# Side-chain swaps in a minibinder against a Shinella DUF3606 protein

The target was a DUF3606 domain-containing protein from Shinella, possibly a single domain of it. Its site was a largely helical surface of aliphatic side chains interspersed with polar and charged ones.

Target sequence: MTTDLGRATVELQRENRMSNDYVRIGINNVLQSEVRDIKKALSDGDIAKAAKKVDELEKKLRSLTAFL

Starting binder, 94 residues: NKIAKLSASELIDFIKKNLLAANASNISASDVKDLNDELGDIIDDIEDLIDAAEGAAGDDDDDDDEKALALLKIQLSTLISFNRILDKYLKLNA

This is the structural model for those sequences.
């Protein structure tokens, strides 16, 4: 058994899972926070709050799309 | 490319690039699609709000609301750009 190659493969698989978890968690966080808050602000007619939450969404979208 | 002469560091970097490319293609398309669908809904809602505000607006009614509306119009363009990026990603990885 090639211990060094096996260890390197496990470390790379772990790093890839962590990177995938970051993107998955980030998308779910946006769906459960910024998207919901924007939809509520728009439904309430609160234009100023909607613009503030959209700014937060844009920052997170910019970060997430850097991984795509 | 001289794969047979790769050092251990170069081999690890080569493996990382290939695994990251495979993970990029395996990032949950379903999650990206859900995000892009909600983004499209937000874009539509903002467009509807802008149309309603412009159709019903009295000139210079509320300075703070007018500034926020102008900001939303600028933000709409940015959101459409993200919507296009995610849509392109989904089409390339379908």
């Amino acid at each position: 058994m090639t211990t060094d190659l096996g260890r390197a493969t496990v470390e790379l698989q772990r790093e890839n899972r962590m990177s995938n978890d970051y993107v998955r968690i980030g998308i779910n966080n946006v769906l459960q926070s910024e998207v919901r808050d924007i939809k509520k602000a728009l439904s309430d007619g609160d234009i100023a709050k909607a613009a503030k939450k959209v700014d937060e969404l844009e920052k997170k979208l910019r970060s997430l799309t850097a991984f795509l | 490319n001289k794969i047979a002469k790769l050092s251990a560091s170069e081999l690890i970097d080569f493996i990382k690039k290939n695994l990251l490319a495979a993970n990029a293609s395996n990032i949950s398309a379903s999650d990206v699609k859900d995000l892009n669908d909600e983004l499209g809904d937000i874009i539509d809602d903002i467009e509807d709000l802008i149309d309603a505000a412009e159709g019903a607006a009295g000139d210079d009614d509320d300075d703070d609301d007018e500034k926020a509306l102008a900001l939303l119009k600028i933000q709409l363009s940015t959101l459409i750009s993200f919507n296009r990026i995610l849509d392109k990603y989904l089409k390339l990885n379908a």

All structures and binding outcomes described here were computed, and none was measured.

Two binder helices formed the starting interface. Helix 1 ran along the target from L12 to L42 and also reached L61, while helix 2 covered target I47 to L68. Each mutant was made from, and compared with, the best design up to that point, called the baseline.

## 1. F82Y

Binder F82, in helix 2, lay against target E58, L61, R62 and T65. With F82Y, the binder was predicted to rank alongside the baseline. Tyrosine kept all these contacts except E58, suggesting that the ring did the packing and the hydroxyl added little. The swap was not kept.

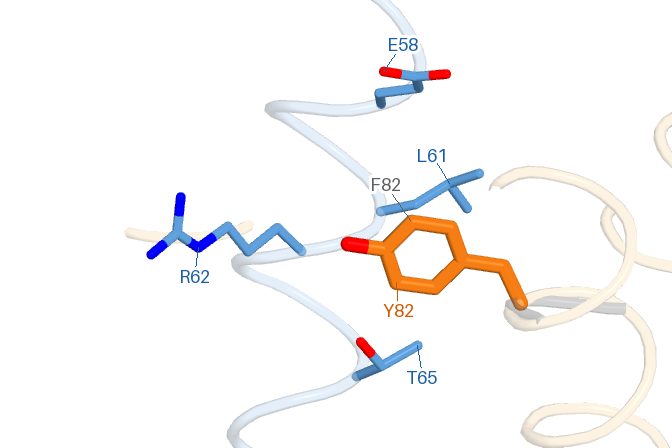
F82Y beside target E58, L61, R62 and T65, with the old side chain gray, the new one orange and target residues blue. Dashes in these pictures mark polar contacts in a single prediction; a bond that most other predictions lack is treated as absent in the text.

## 2. D65A and L79F

In helix 2, binder D65 grazed target I47, and L79 rested on target V54. Relative to the baseline, the pair was predicted to bind far worse, and it was discarded.

A65 still only grazed I47, whereas F79 reached target V54, L57 and E58. The binder shifted, gaining contacts around target L42, G45 and V54 but losing the hydrogen bond from its Q75 to the target A51 backbone, along with packing on target L12 and T65. The bulky ring may have displaced the helices, although neither swap was tested alone.

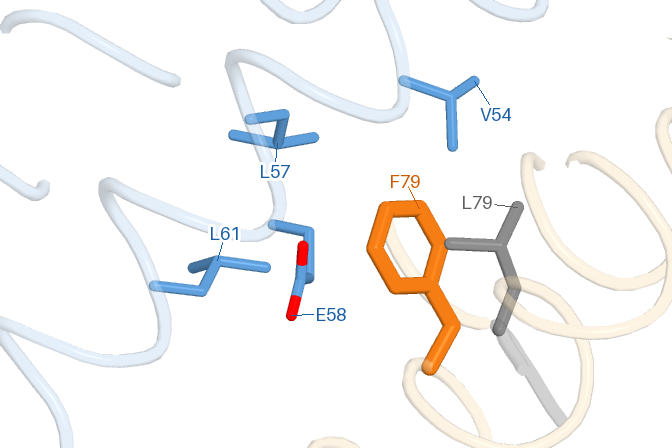
L79F with target V54, L57, E58 and L61.

## 3. D34T

Binder D34, in helix 1, made only glancing contact with target L31. Given D34T, the binder was expected to bind the target better. Threonine packed against L31, probably because its methyl group suited a leucine neighbor better than a charged carboxylate did. This mutant became the baseline.

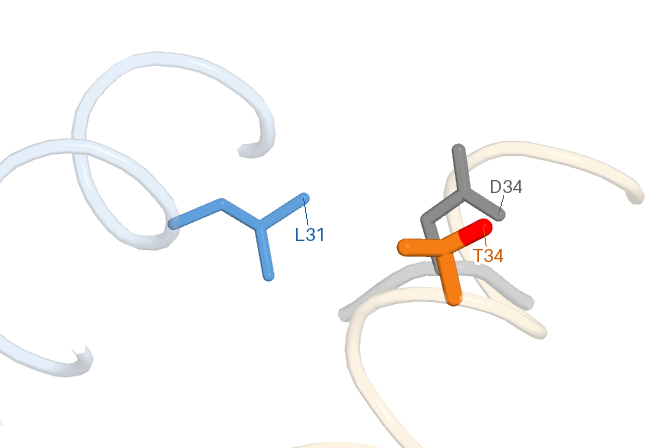
D34T beside target L31.

## 4. L71R

Binder L71, in helix 2, sat against target A51. In predicted standing, L71R matched the baseline. Arginine kept that contact and formed a salt bridge with target D55, but the pose moved and binder L35 lost target L61. Gain and loss may have cancelled, or the bridge may have been worth little. The swap was set aside.

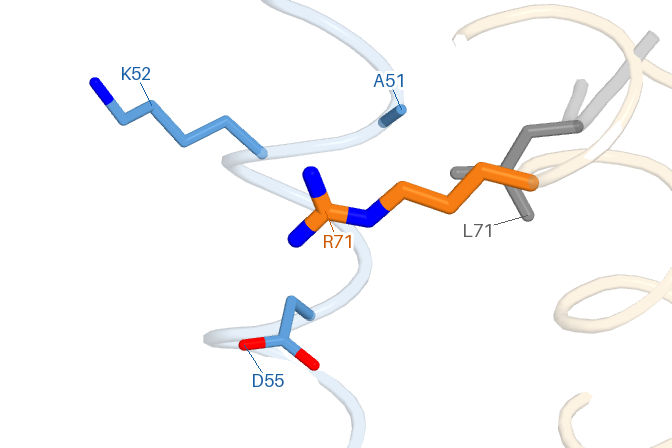
L71R with target A51, K52 and D55.

## 5. F82Y

Binder F82, still touching target E58, L61, R62 and T65, was swapped for tyrosine in the D34T background. The swap left modelled binding about equal to the baseline's. Y82 lost E58 and hydrogen-bonded to the backbone of target R62. Such a bond replaces bonds to water, which may explain the lack of benefit. The baseline stood.

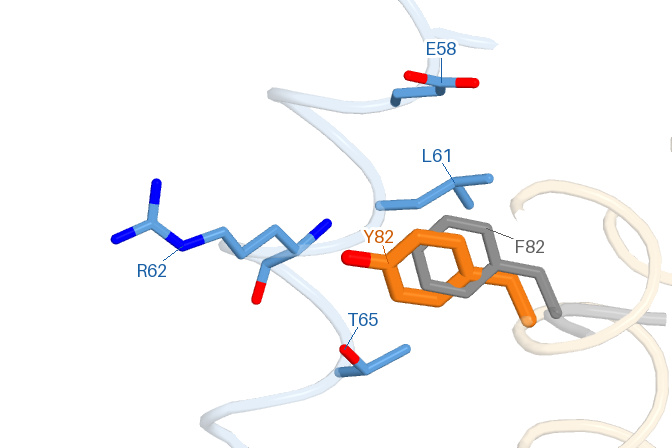
F82Y among target E58, L61, R62 and T65.

## 6. I42D and L79R

Binder I42, in helix 1, nestled against target V35, I38 and K39, while L79, in helix 2, met target V54. The binder bearing I42D and L79R fell far below the baseline in predicted binding and was dropped. It could not be placed reliably on the target, so its contacts were unknown. Burying charges against aliphatic residues was a plausible cause, but the two swaps' effects could not be separated.

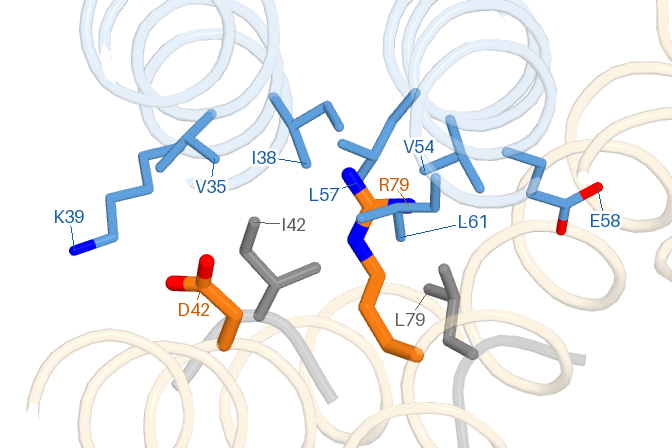
I42D and L79R laid onto the earlier design's pose, with target V35, I38, K39, V54, L57, E58 and L61.

## 7. A68S

Binder A68, in helix 2, touched target I47 and A48. With A68S, the binder ranked about level with the baseline in the prediction. Serine held both contacts, and binder I15 picked up target L5 elsewhere. The position apparently accepted either small side chain, and alanine was retained.

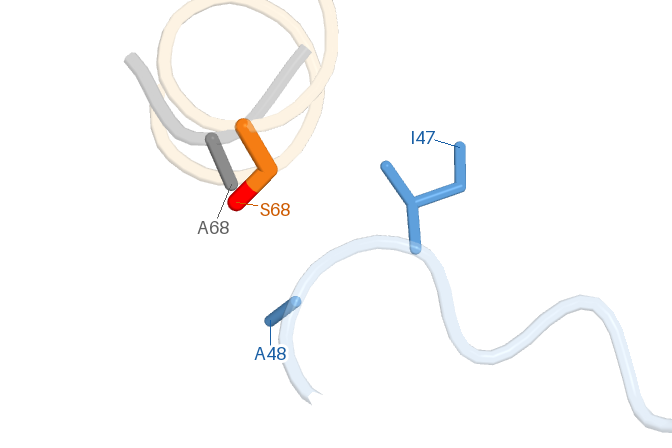
A68S beside target I47 and A48.

## 8. I85M

Binder I85, in helix 2, leaned on target T65. Relative to the baseline, I85M was computed to bind about the same. Methionine met the same threonine and found no further partner, so its longer, more flexible chain seemed to offer nothing extra. It was not adopted.

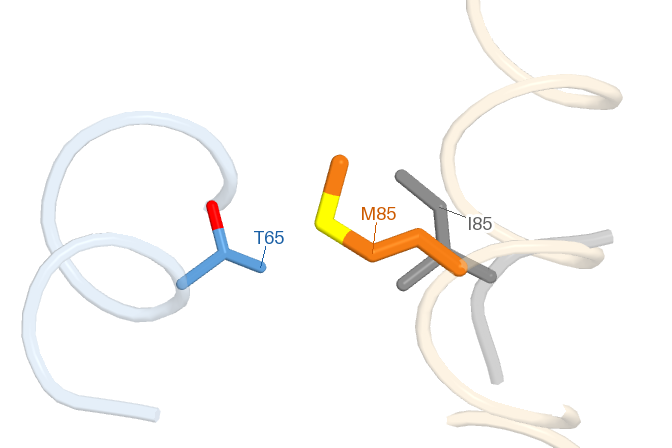
I85M beside target T65.

## 9. L11W and I46A

In helix 1, binder L11 had no lasting target contact, and I46 lay on target L42. Given L11W and I46A, the binder was expected to bind much as before.

W11 found no steady partner, and A46 still reached L42. The pose shifted, bringing binder D31 onto target R24, binder D45 onto target L42 and the backbone of binder N26 into a hydrogen bond with target N20, while binder L72 left target A51. These adjustments may have offset the smaller side chain at position 46. Neither swap was kept.

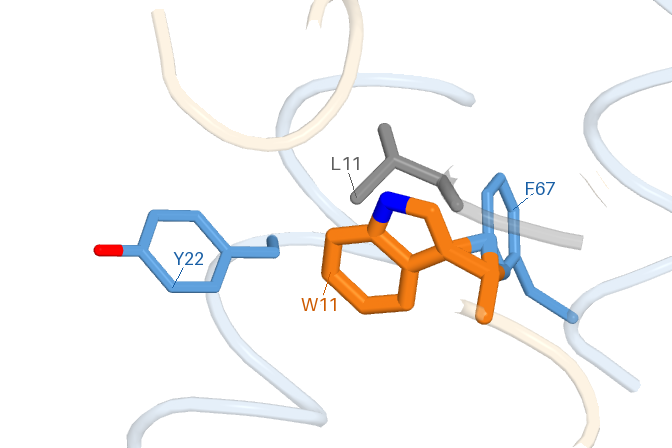
L11W with target Y22 and F67, the old binder laid onto the new pose.

## 10. D31Y and F82Y

Binder D31, in helix 1, touched target I27, and F82, in helix 2, touched target E58, L61, R62 and T65. In predicted standing, D31Y with F82Y outperformed the baseline.

Y31 spread across target R24, I27 and N28, while Y82 held L61, R62 and T65. Because F82Y alone had been neutral on this same baseline, D31Y was the likelier source of the gain, its broad ring covering surface that aspartate could not. A joint effect remained possible. Both swaps joined D34T in the new baseline.

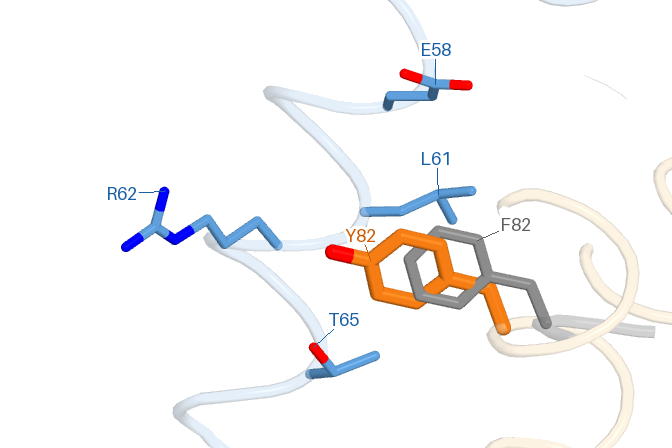
F82Y with target E58, L61, R62 and T65.

## 11. A8P and L71R

Binder A8, in helix 1, made no consistent target contact, and L71, in helix 2, rested on target A51. A8P and L71R left predicted affinity about equal to the baseline's. P8 stayed out of the interface, while R71 kept A51 and again paired with target D55. Proline may have been tolerated because it lay early in its helix. Neither swap was carried forward.

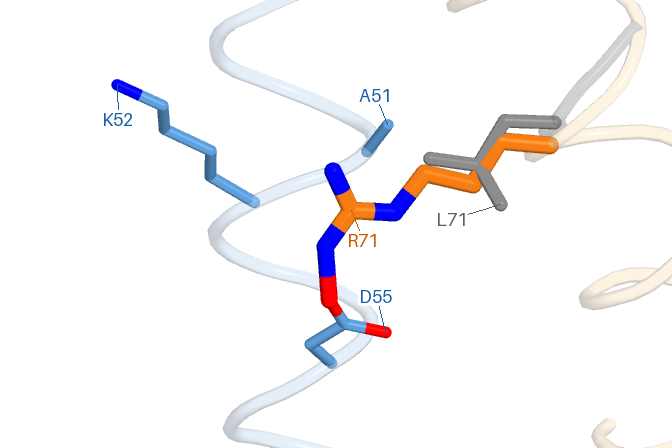
L71R near target A51, K52 and D55.

## 12. F14Y and L86F

Binder F14, in helix 1, lacked a steady target partner, and L86, in helix 2, brushed target T65 and L68. The binder bearing F14Y and L86F was predicted to perform like the baseline. Y14 remained unengaged, whereas F86 settled against target L61, T65 and L68. The contacts did not explain why this added packing brought no gain. The baseline was unchanged.

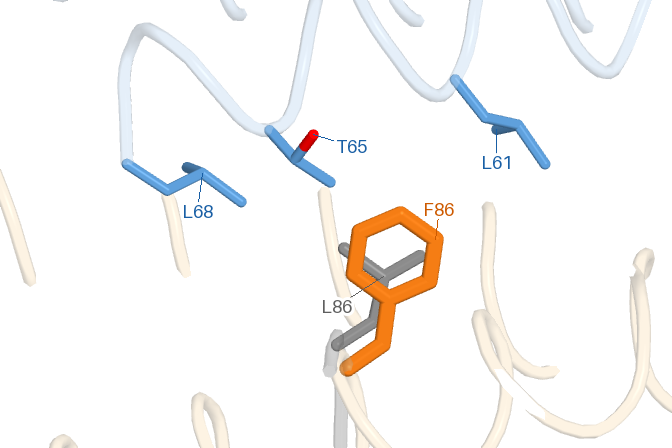
L86F with target L61, T65 and L68.

## 13. L71R

Binder L71, lying against target A51, was swapped alone in the baseline carrying Y31 and Y82. With L71R, the binder was predicted to rank alongside that baseline. Arginine preserved the A51 contact and bridged to target D55. The cost of desolvating and ordering the charged side chains plausibly consumed their attraction. Leucine stayed.

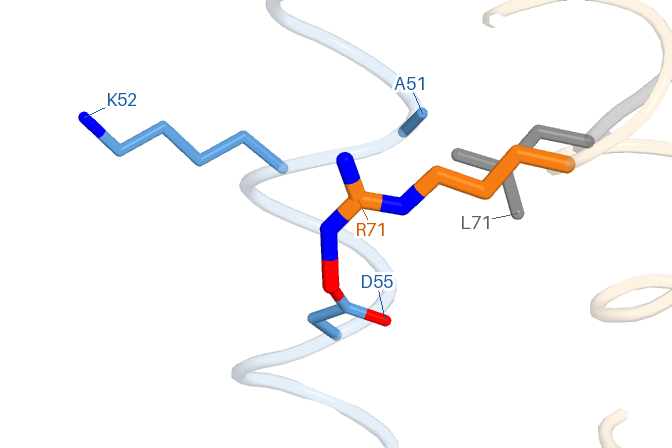
L71R beside target A51, K52 and D55.

## 14. A52K and L71R

Binder A52, in helix 1, had no regular target contact, while L71 touched target A51. Relative to the baseline, A52K with L71R was modelled to bind about the same. The new lysine did not engage the target, and R71 repeated its A51 packing and D55 salt bridge. Extra positive charge at these positions appeared to matter little, and both swaps were left behind.

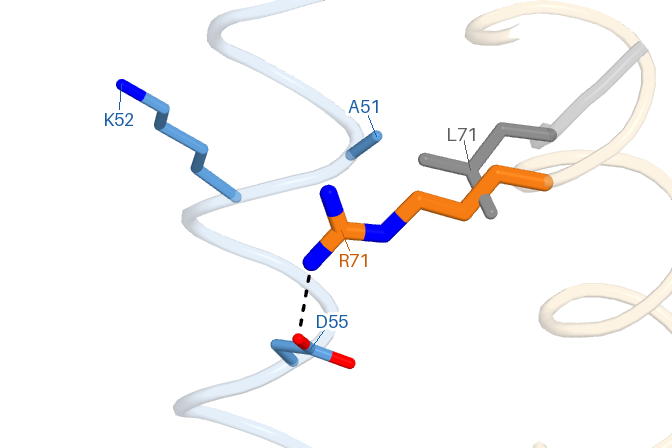
L71R and the target's A51, K52 and D55.

## 15. S30K and G55A

Neither S30 nor G55, both in binder helix 1, touched the target steadily. Given S30K and G55A, the binder was expected to bind about as well as the baseline. Neither new side chain gained a partner. Elsewhere, binder V32 met target I27, binder Y82 hydrogen-bonded to the target R62 backbone, and binder I12 lost target A8. These indirect changes apparently amounted to little, and the swaps were not kept.

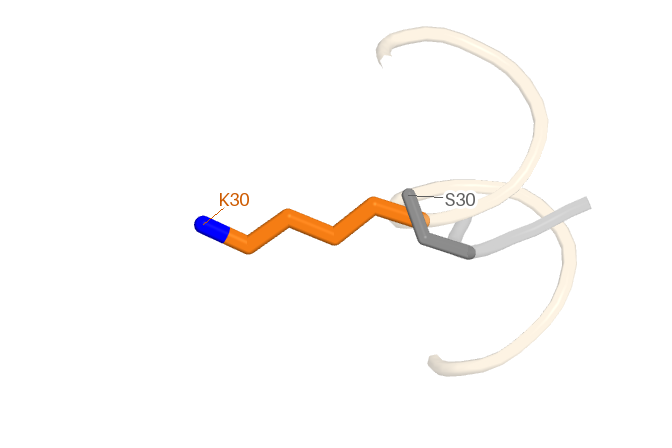
S30K, with no target residue near enough to be drawn.

## 16. I15K and I42F

In helix 1, binder I15 skimmed target T9, and I42 fitted against target V35 and I38. I15K and I42F rendered the binder far weaker than the baseline in predicted binding, and they were rejected. No dependable bound arrangement emerged. Phenylalanine may have been too large for the space at position 42, or lysine may have disturbed nonpolar packing around position 15; the pair did not distinguish these explanations.

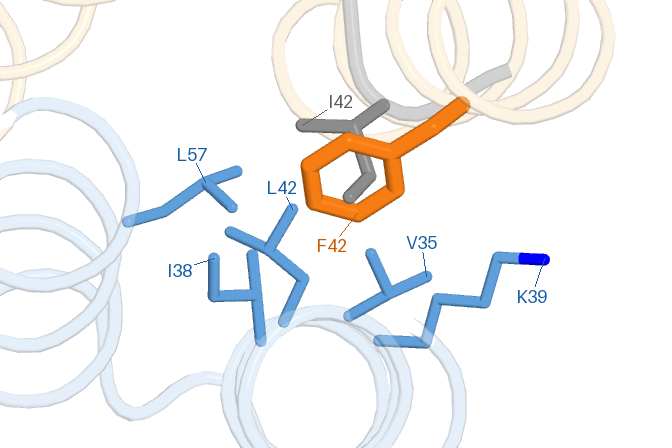
I42F with target V35, I38, K39, L42 and L57.

## The final design and the target's preferences

The best design was mutant 10, which carried D31Y, D34T and F82Y. It was predicted to bind far better than the starting design, and its interface was modelled with confidence.

Final binder: NKIAKLSASELIDFIKKNLLAANASNISASYVKTLNDELGDIIDDIEDLIDAAEGAAGDDDDDDDEKALALLKIQLSTLISYNRILDKYLKLNA

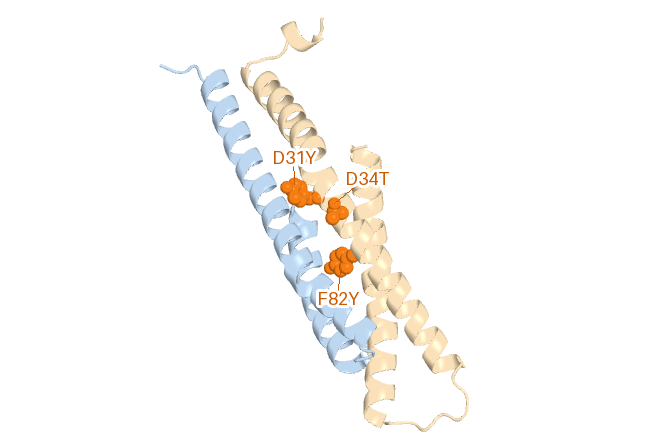
The whole final complex, with the target pale blue, the binder pale orange and side chains that differ from the start as orange spheres.

The predictions favored an aliphatic core, with binder L35 and L39 on target L61, binder I42 on target V35 and I38, and binder L79 on target V54. Around it, binder E38 and D41 formed salt bridges with target K39, and binder Q75 hydrogen-bonded to the target A51 backbone, although these polar residues were never swapped.

Both predicted gains accompanied the replacement of a binder aspartate facing the target stretch from R24 to L31. The favored side chains there were uncharged and able to pack: threonine at position 34 and, with less certain credit, tyrosine at 31. Binder position 82 accepted either phenylalanine or tyrosine against target L61, R62 and T65, and position 68 accepted alanine or serine.

Added contacts did not always help, since neither a salt bridge from binder position 71 nor a larger ring at 86 came with better predicted binding. Every large loss involved a charged or aromatic residue at binder position 42 or 79, always alongside a second swap. The predictions therefore favored keeping medium-sized aliphatic side chains at both positions and avoiding charge or extra bulk there.